The target is a nuclear transport factor 2 family protein from Lapidilactobacillus, or possibly one domain of it: METLTEYFTLSDTACHDQASLQKLLTLFADEAIVTDNRGYVYRGREQVDQFFKNFFTENIKLKHIFEVYKQDNRVEVNWGVVGQKEKSRKIFALTGTDLATLDDRGKIINLRVTTNH

The starting binder is a nanobody (VHH) of 119 residues: QVQLQESGGGLVQAGGSLRLSCAASGSNFRLLLMGWYRQAPGKLRELVAAIFGDGIIEYADSVKGRFTISRDNAKNTVYLQMNSLKAEDTAVYYCNAQILRGRKIRNYWGQGTQVTVSS

Backbone model:
């Protein structure tokens, strides 16, 4: 399965299935860099893992629609999502684009997340 | 070019029902997600219900059990059946679609339809 396809598929279950979360974390290289939609940067195993653990705690439901466009080791994903916030319980919908780079093992070494409003 | 057209709003007594429709028209697009938002005077627009192309549905807590979203893929139309209406459901209801065109998924909005629930 293509790495970003698996990442988005697991993202729909990671908030309530620990095995999905653990599998999603294994898709990232130990030296990965994630830049979130606010521009904050998370570097390496510990920071990247903590970012996703927090994200999937804050969102109690997620359902993505997405299209993956891969060329060589670069992957563009155009997505939409419906979710529900843990604290406010409000549902939301967003669209966005992820740009990823994969290493020789097919692990994510760079991920940049942008959202549209 | 995609356009969304809502219909079915109006004035109804509390406890009554209304059915909203939203038809998408245009060419060279694929509807991935359709939904209904509402906006009451002085409040932020909120997502009420959404339906994916595969039939998975999400509802806001405030409307569960009272509202039903459905879609007719052949007509590119989404419906919102609103039962047991309450005064707090009074709002302009907006249709929204997340639409794949080319490689991008974009949001499209209708013009809105007024729903007024009287006591």
């Amino acid at each position: 399965m293509e790495t970003l396809t698996e990442y988005f598929t697991l993202s729909d279950t990671a908030c309530h299935d620990q095995a999905s979360l653990q599998k999603l974390l294994t898709l990232f290289a130990d030296e990965a860099i994630v830049t979130d939609n606010r521009g904050y940067v998370y570097r390496g195993r510990e920071q990247v893992d903590q970012f996703f653990k927090n994200f999937f705690t804050e969102n109690i439901k997620l359902k993505h629609i997405f299209e993956v466009y891969k060329q060589d080791n670069r992957v563009e994903v155009n997505w939409g999502v419906v979710g529900q916030k843990e604290k406010s319980r409000k549902i939301f919908a967003l669209t966005g684009t992820d740009l990823a780079t994969l290493d020789d093992r097919g692990k994510i070494i760079n991920l940049r997340v942008t959202t549209n409003h | 070019q995609v356009q969304l057209q809502e219909s079915g709003g109006g004035l109804v007594q509390a406890g009554g029902s209304l059915r909203l429709s939203c038809a998408a028209s245009g060419s060279n697009f694929r509807l991935l997600l359709m939904g209904w938002y509402r906006q009451a005077p002085g409040k932020l627009r909120e997502l009420v219900a959404a339906i994916f192309g595969d039939g998975i549905i999400e509802y806001a807590d405030s409307v569960k059990g009272r509202f039903t979203i459905s879609r007719d893929n052949a007509k590119n139309t989404v419906y919102l059946q609103m039962n047991s209406l309450k005064a707090e459901d009074t709002a302009v209801y907006y249709c929204n679609a997340q639409i794949l065109r080319g490689r991008k998924i974009r949001n499209y909005w209708g013009q809105g339809t007024q729903v007024t629930v009287s006591s």

The site lies on the target's β-strands. Its nonpolar residues include I65, V82, I91, F92 and A93, and among its charged ones are the basic K61, K63 and R89 and the acidic E67 and E76. The nanobody meets this surface with all three CDR loops and part of its framework. Residues are numbered sequentially along each chain, not by an antibody scheme. All structures and binding changes described here are computed, and none has been checked by experiment. Each design is made from, and compared with, the best so far, called the baseline.

The first design, D54G in CDR2, is predicted to be tolerated, and the baseline stands. The binder's D54 forms a salt bridge with target K63, whereas glycine makes no steady contact. The bridge from binder E58 to target K61 also goes, while binder L33 and Q98 change partners. Exposed ion pairs often contribute little because water competes for both charges, which may be the case here.

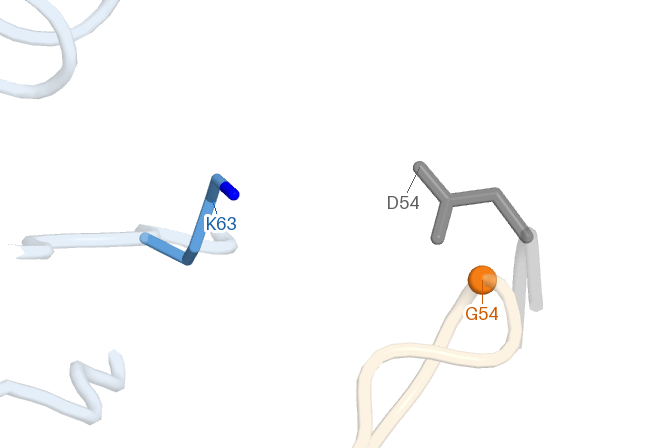
D54G beside target K63, with the old side chain in gray, the new one in orange and target residues in blue. These views use one predicted model apiece and draw its polar contacts as dashes; only those that persist from model to model count as bonds in the text.

L33Y, in CDR1, ranks far worse. The binder's L33 rests against target V82, but with tyrosine the complex cannot be modelled with confidence. A plausible reading is that this position needs a compact nonpolar side chain and cannot accommodate a large, hydroxyl-bearing ring.

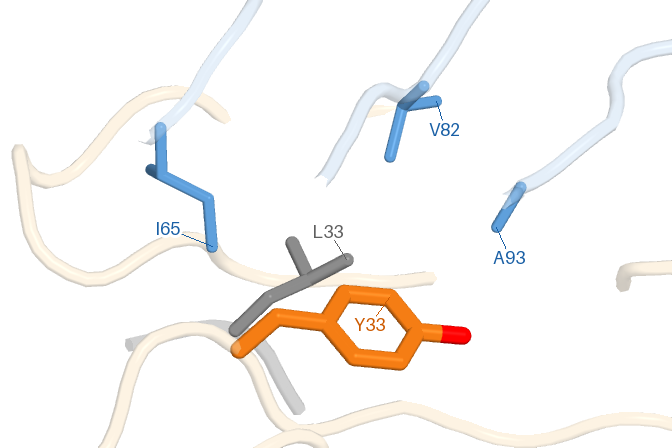
L33Y laid onto the earlier design's pose, with target I65, V82 and A93.

With R103N in CDR3, predicted affinity falls sharply. The binder's arginine lies against target Y69, forms a salt bridge with E76 and makes a backbone hydrogen bond to N78. Asparagine keeps the Y69 and N78 contacts but loses the bridge. Arginine's length and positive charge together seem to suit this acidic edge of the site.

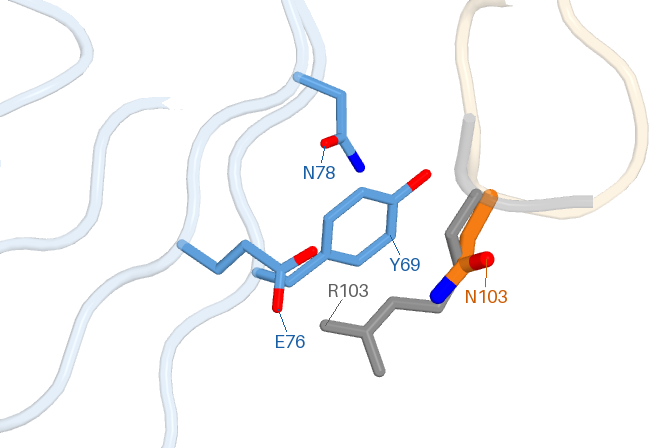
R103N with target Y69, E76 and N78.

Combining L32R in CDR1 with F52Y in CDR2 brings a large predicted loss. In the baseline, binder L32 touches target I65, and F52 lies against K63, I65 and V82. The variant has no reliable bound arrangement. Both swaps add polarity at largely nonpolar contacts, but this design cannot show which is responsible.

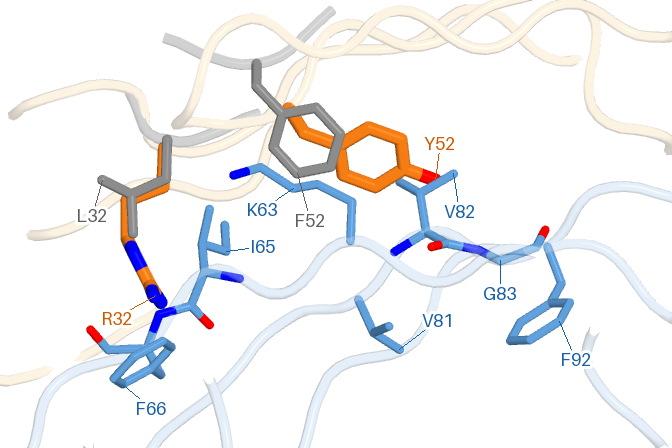
L32R and F52Y laid onto the earlier design's pose, among target residues including K63, I65 and V82.

The pairing of L33D in CDR1 with I105T in CDR3 is predicted to be severely damaging. The binder's L33 contacts target V82 and its I105 contacts N78 and W79; after the swaps, its placement becomes uncertain. Burying an aspartate against valine would be costly, and threonine offers less nonpolar surface than isoleucine. Either or both could account for the result.

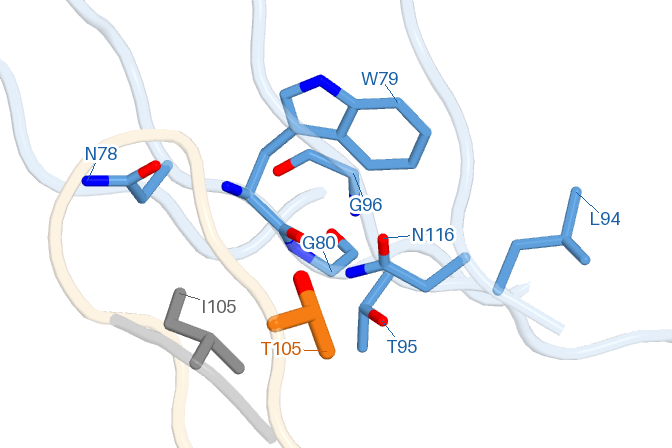
I105T laid onto the earlier design's pose, among target residues including N78, W79 and T95.

N107Q, in CDR3, ranks better and becomes the baseline. The binder's asparagine hydrogen-bonds to target T95, whereas glutamine, longer by one methylene group, packs against it. The extra reach may allow a more comfortable fit, worth more than the hydrogen bond it replaces.

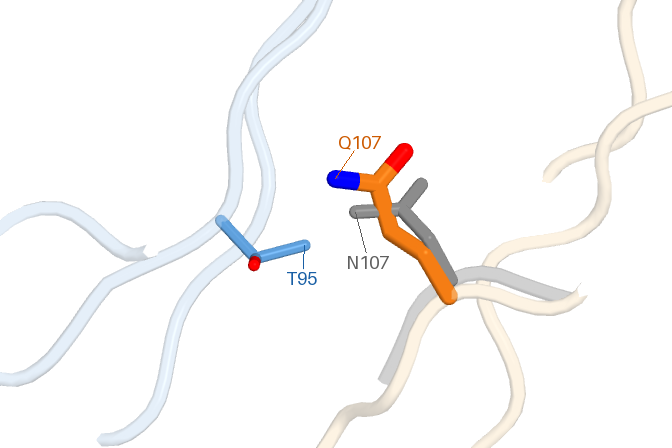
N107Q with target T95.

E58V, in CDR2, leaves predicted affinity about level and is not adopted. The binder's glutamate pairs with target K61 and touches V82. Valine gives up the salt bridge, keeps V82 and adds I91. New nonpolar contact appears to compensate for the lost charge, so the position can be filled in more than one way.

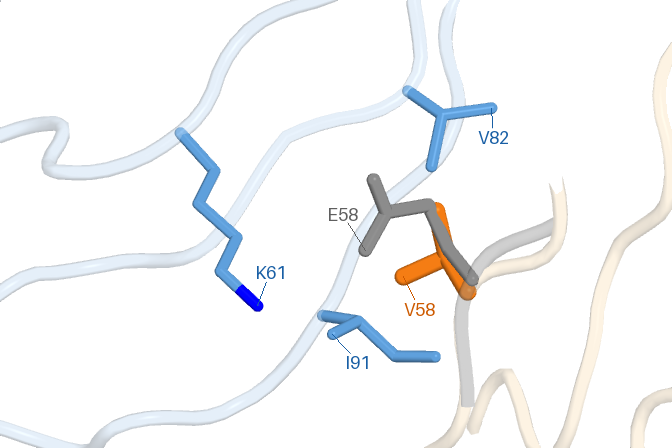
E58V with target K61, V82 and I91.

A large predicted loss follows R103L. In the current baseline, binder R103 contacts target Y69 and N78, and leucine only grazes them. Binder D54 and K104 also lose their salt bridges to target K63 and E76, and Q107 leaves T95. Since R103 shows no bridge to E76 in this baseline, that bond cannot be the whole explanation. Its long side chain may also help to seat CDR3.

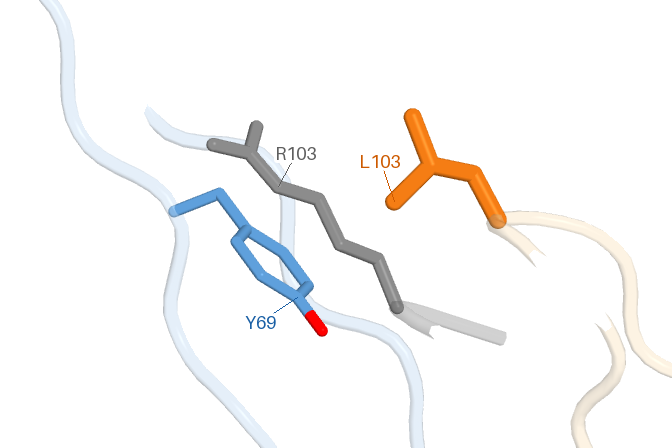
R103L with target Y69.

F52Y, now made alone, ranks far worse. The binder's phenylalanine sits against target K63, I65 and V82, and adding a hydroxyl leaves no dependable model of the complex. The ring probably occupies a snug place with neither room nor a partner for that group. This swap could by itself explain the earlier loss with L32R, whose own effect remains unknown.

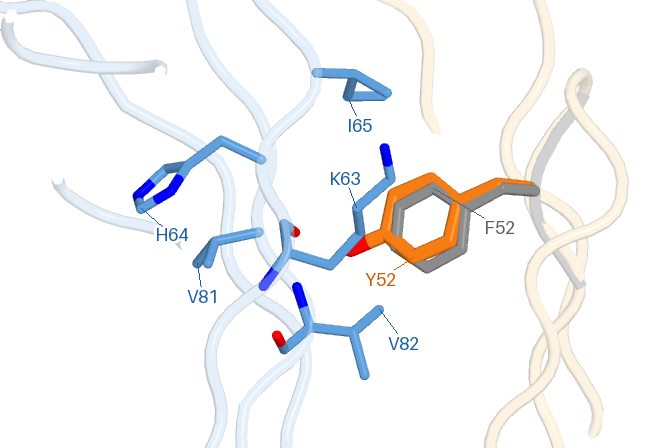
F52Y laid onto the earlier design's pose, with target K63, H64, I65, V81 and V82.

The CDR1 swap R30K is predicted to be tolerated, leaving the baseline unchanged. The binder's R30 forms a salt bridge with target E67, while lysine keeps the charge but finds no lasting partner. Like the bridge at binder position 54, this one appears dispensable.

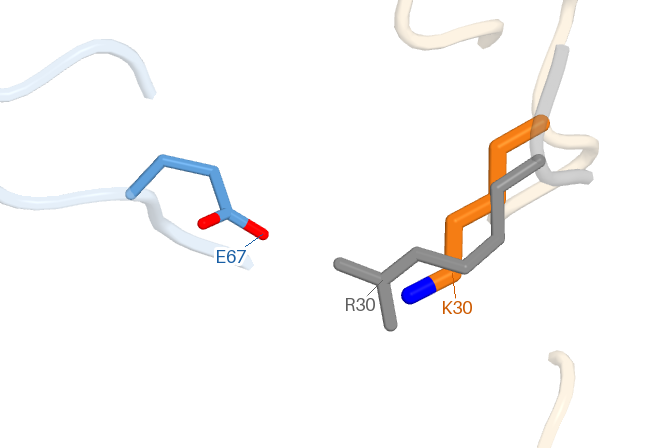
R30K with target E67.

Predicted affinity falls steeply with E58W. Where the binder's glutamate bridges to target K61 and touches V82, tryptophan only leans on K61. Binder A60 also loses contact with target I91. The indole is presumably too bulky to settle against V82 as glutamate and valine do.

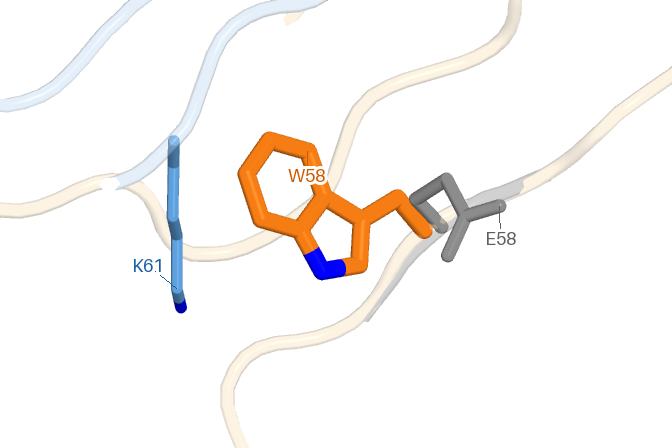
E58W with target K61, the old binder laid onto the new pose.

E58D is likewise predicted to be highly damaging. Aspartate retains the charge but holds neither target K61 nor V82. Binder L47, F52 and I56 lose their respective contacts with target F92, V82 and K63, and new contacts elsewhere do not make up for this. The shorter side chain probably brings its charge near a nonpolar patch without reaching the lysine. Notably, the swaps at position 58 that rank worse both lose V82, whereas the tolerated one keeps it.

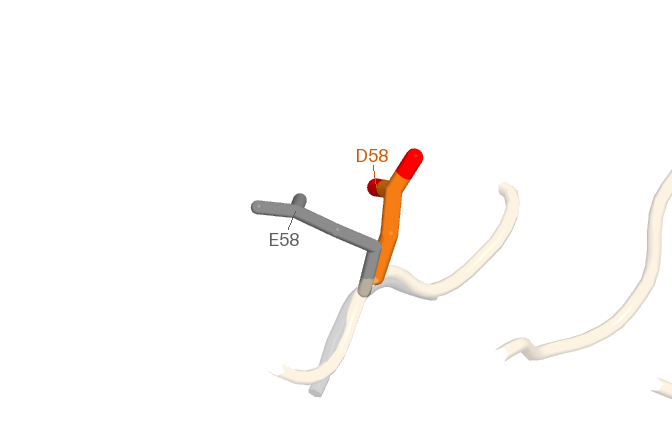
E58D, the old binder laid onto the new pose, with no target residue close enough to be drawn.

L32Y yields a predicted gain and is carried into the baseline. The binder's leucine touches target I65, yet tyrosine has no steady contact of its own. Instead, binder L33 takes up I65, A50 meets V82 and I105 meets T95, while R30 and K104 lose their bridges to target E67 and E76. Direct contacts do not explain the gain, which may come from closer packing of neighbouring residues.

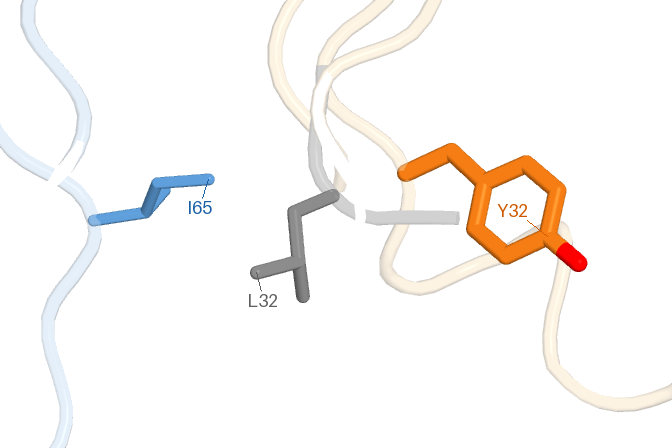
L32Y with target I65.

R103Y ranks far worse. Tyrosine keeps neither of the binder arginine's contacts with target Y69 and N78, and the nanobody shifts on the site. Although new contacts form, including some with target A93, binder L33 leaves target I65, and F52 and D54 both leave K63. Amide, aliphatic and aromatic replacements all give large predicted losses, suggesting that length, flexibility and charge are needed in combination.

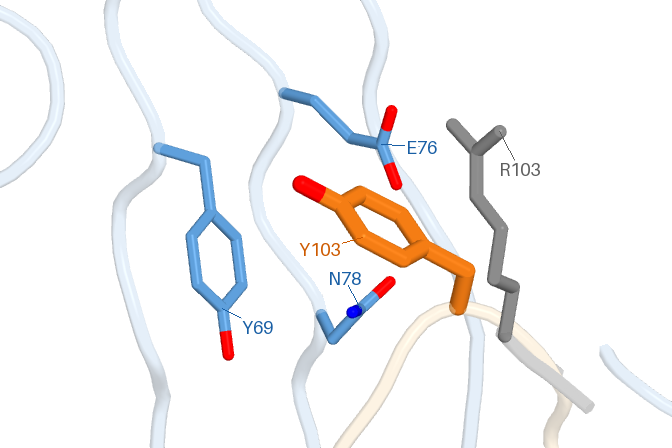
R103Y with target Y69, E76 and N78, the old binder laid onto the new pose.

Together, Q98M and L100F in CDR3 are predicted to be advantageous, and both enter the baseline. The binder's Q98 touches target T95, and methionine extends this to A93. Its L100 touches target E67, and phenylalanine spreads across I65, F66, E67 and N78. Broader nonpolar coverage of the strands is a likely cause, though the credit cannot be divided between the swaps.

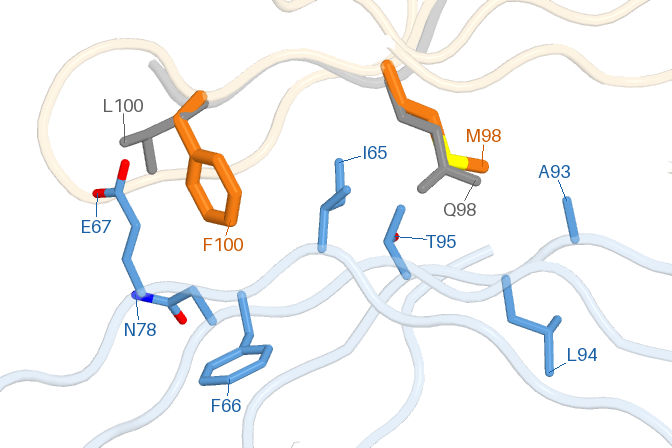
Q98M and L100F with target I65, F66, E67, N78, A93, L94 and T95.

With F52L, predicted affinity falls, and the baseline is retained. Leucine keeps the binder phenylalanine's contacts with target I65 and V82 and adds H64 and V81, but lets go of K63. Binder R30 and Y32 gain contacts, while L33 loses target I65, D54 loses K63 and M98 loses A93. The loss is milder than with tyrosine, which suggests that nonpolar character meets part of the requirement and the flat ring supplies the rest.

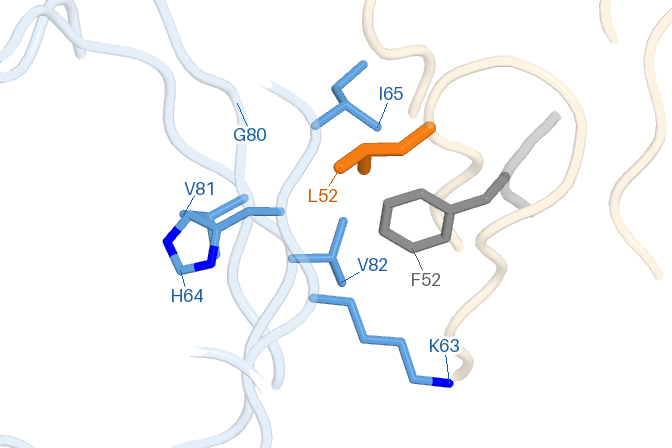
F52L with target K63, H64, I65, G80, V81 and V82.

The best design overall carries L32Y, Q98M, L100F and N107Q. It ranks far better than the starting nanobody, and its interface is predicted with confidence.

Its sequence is: QVQLQESGGGLVQAGGSLRLSCAASGSNFRLYLMGWYRQAPGKLRELVAAIFGDGIIEYADSVKGRFTISRDNAKNTVYLQMNSLKAEDTAVYYCNAMIFRGRKIRQYWGQGTQVTVSS

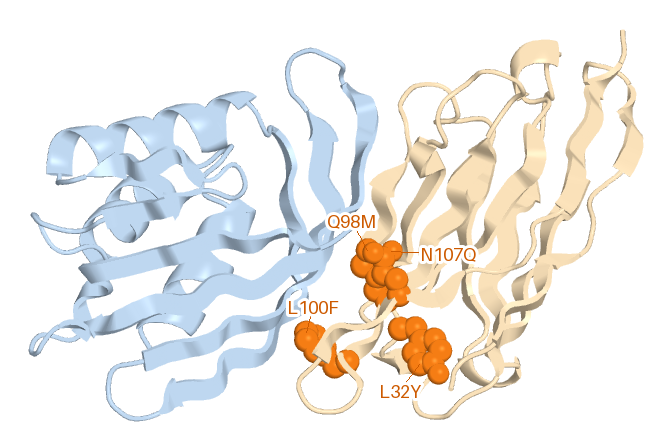
The whole final complex, with the target in pale blue, the binder in pale orange and the side chains that differ from the start as orange spheres.

For this target, the predictions favor a closely fitted nonpolar centre over I65 and V82, supplied by leucine at binder position 33 and phenylalanine at 52. In CDR3 they favor arginine at 103, reaching target Y69, E76 and N78, along with the M98 and F100 pair across the strands and glutamine at 107 against target T95. Tyrosine is preferred to leucine at binder position 32, apparently for indirect reasons. Position 58 accepts glutamate or valine, both of which touch target V82. Binder I105 and the framework residues L47, A60 and D61 also contact the target, but their individual contributions are untested.

The predictions weigh against tyrosine at binder position 33, tyrosine or leucine at 52, tryptophan or aspartate at 58, and asparagine, leucine or tyrosine at 103, as well as L33D combined with I105T. The salt bridges from binder positions 30 and 54 can each be given up at little predicted cost. On the whole, the predictions favor extending well-fitted packing across the strands while preserving R103.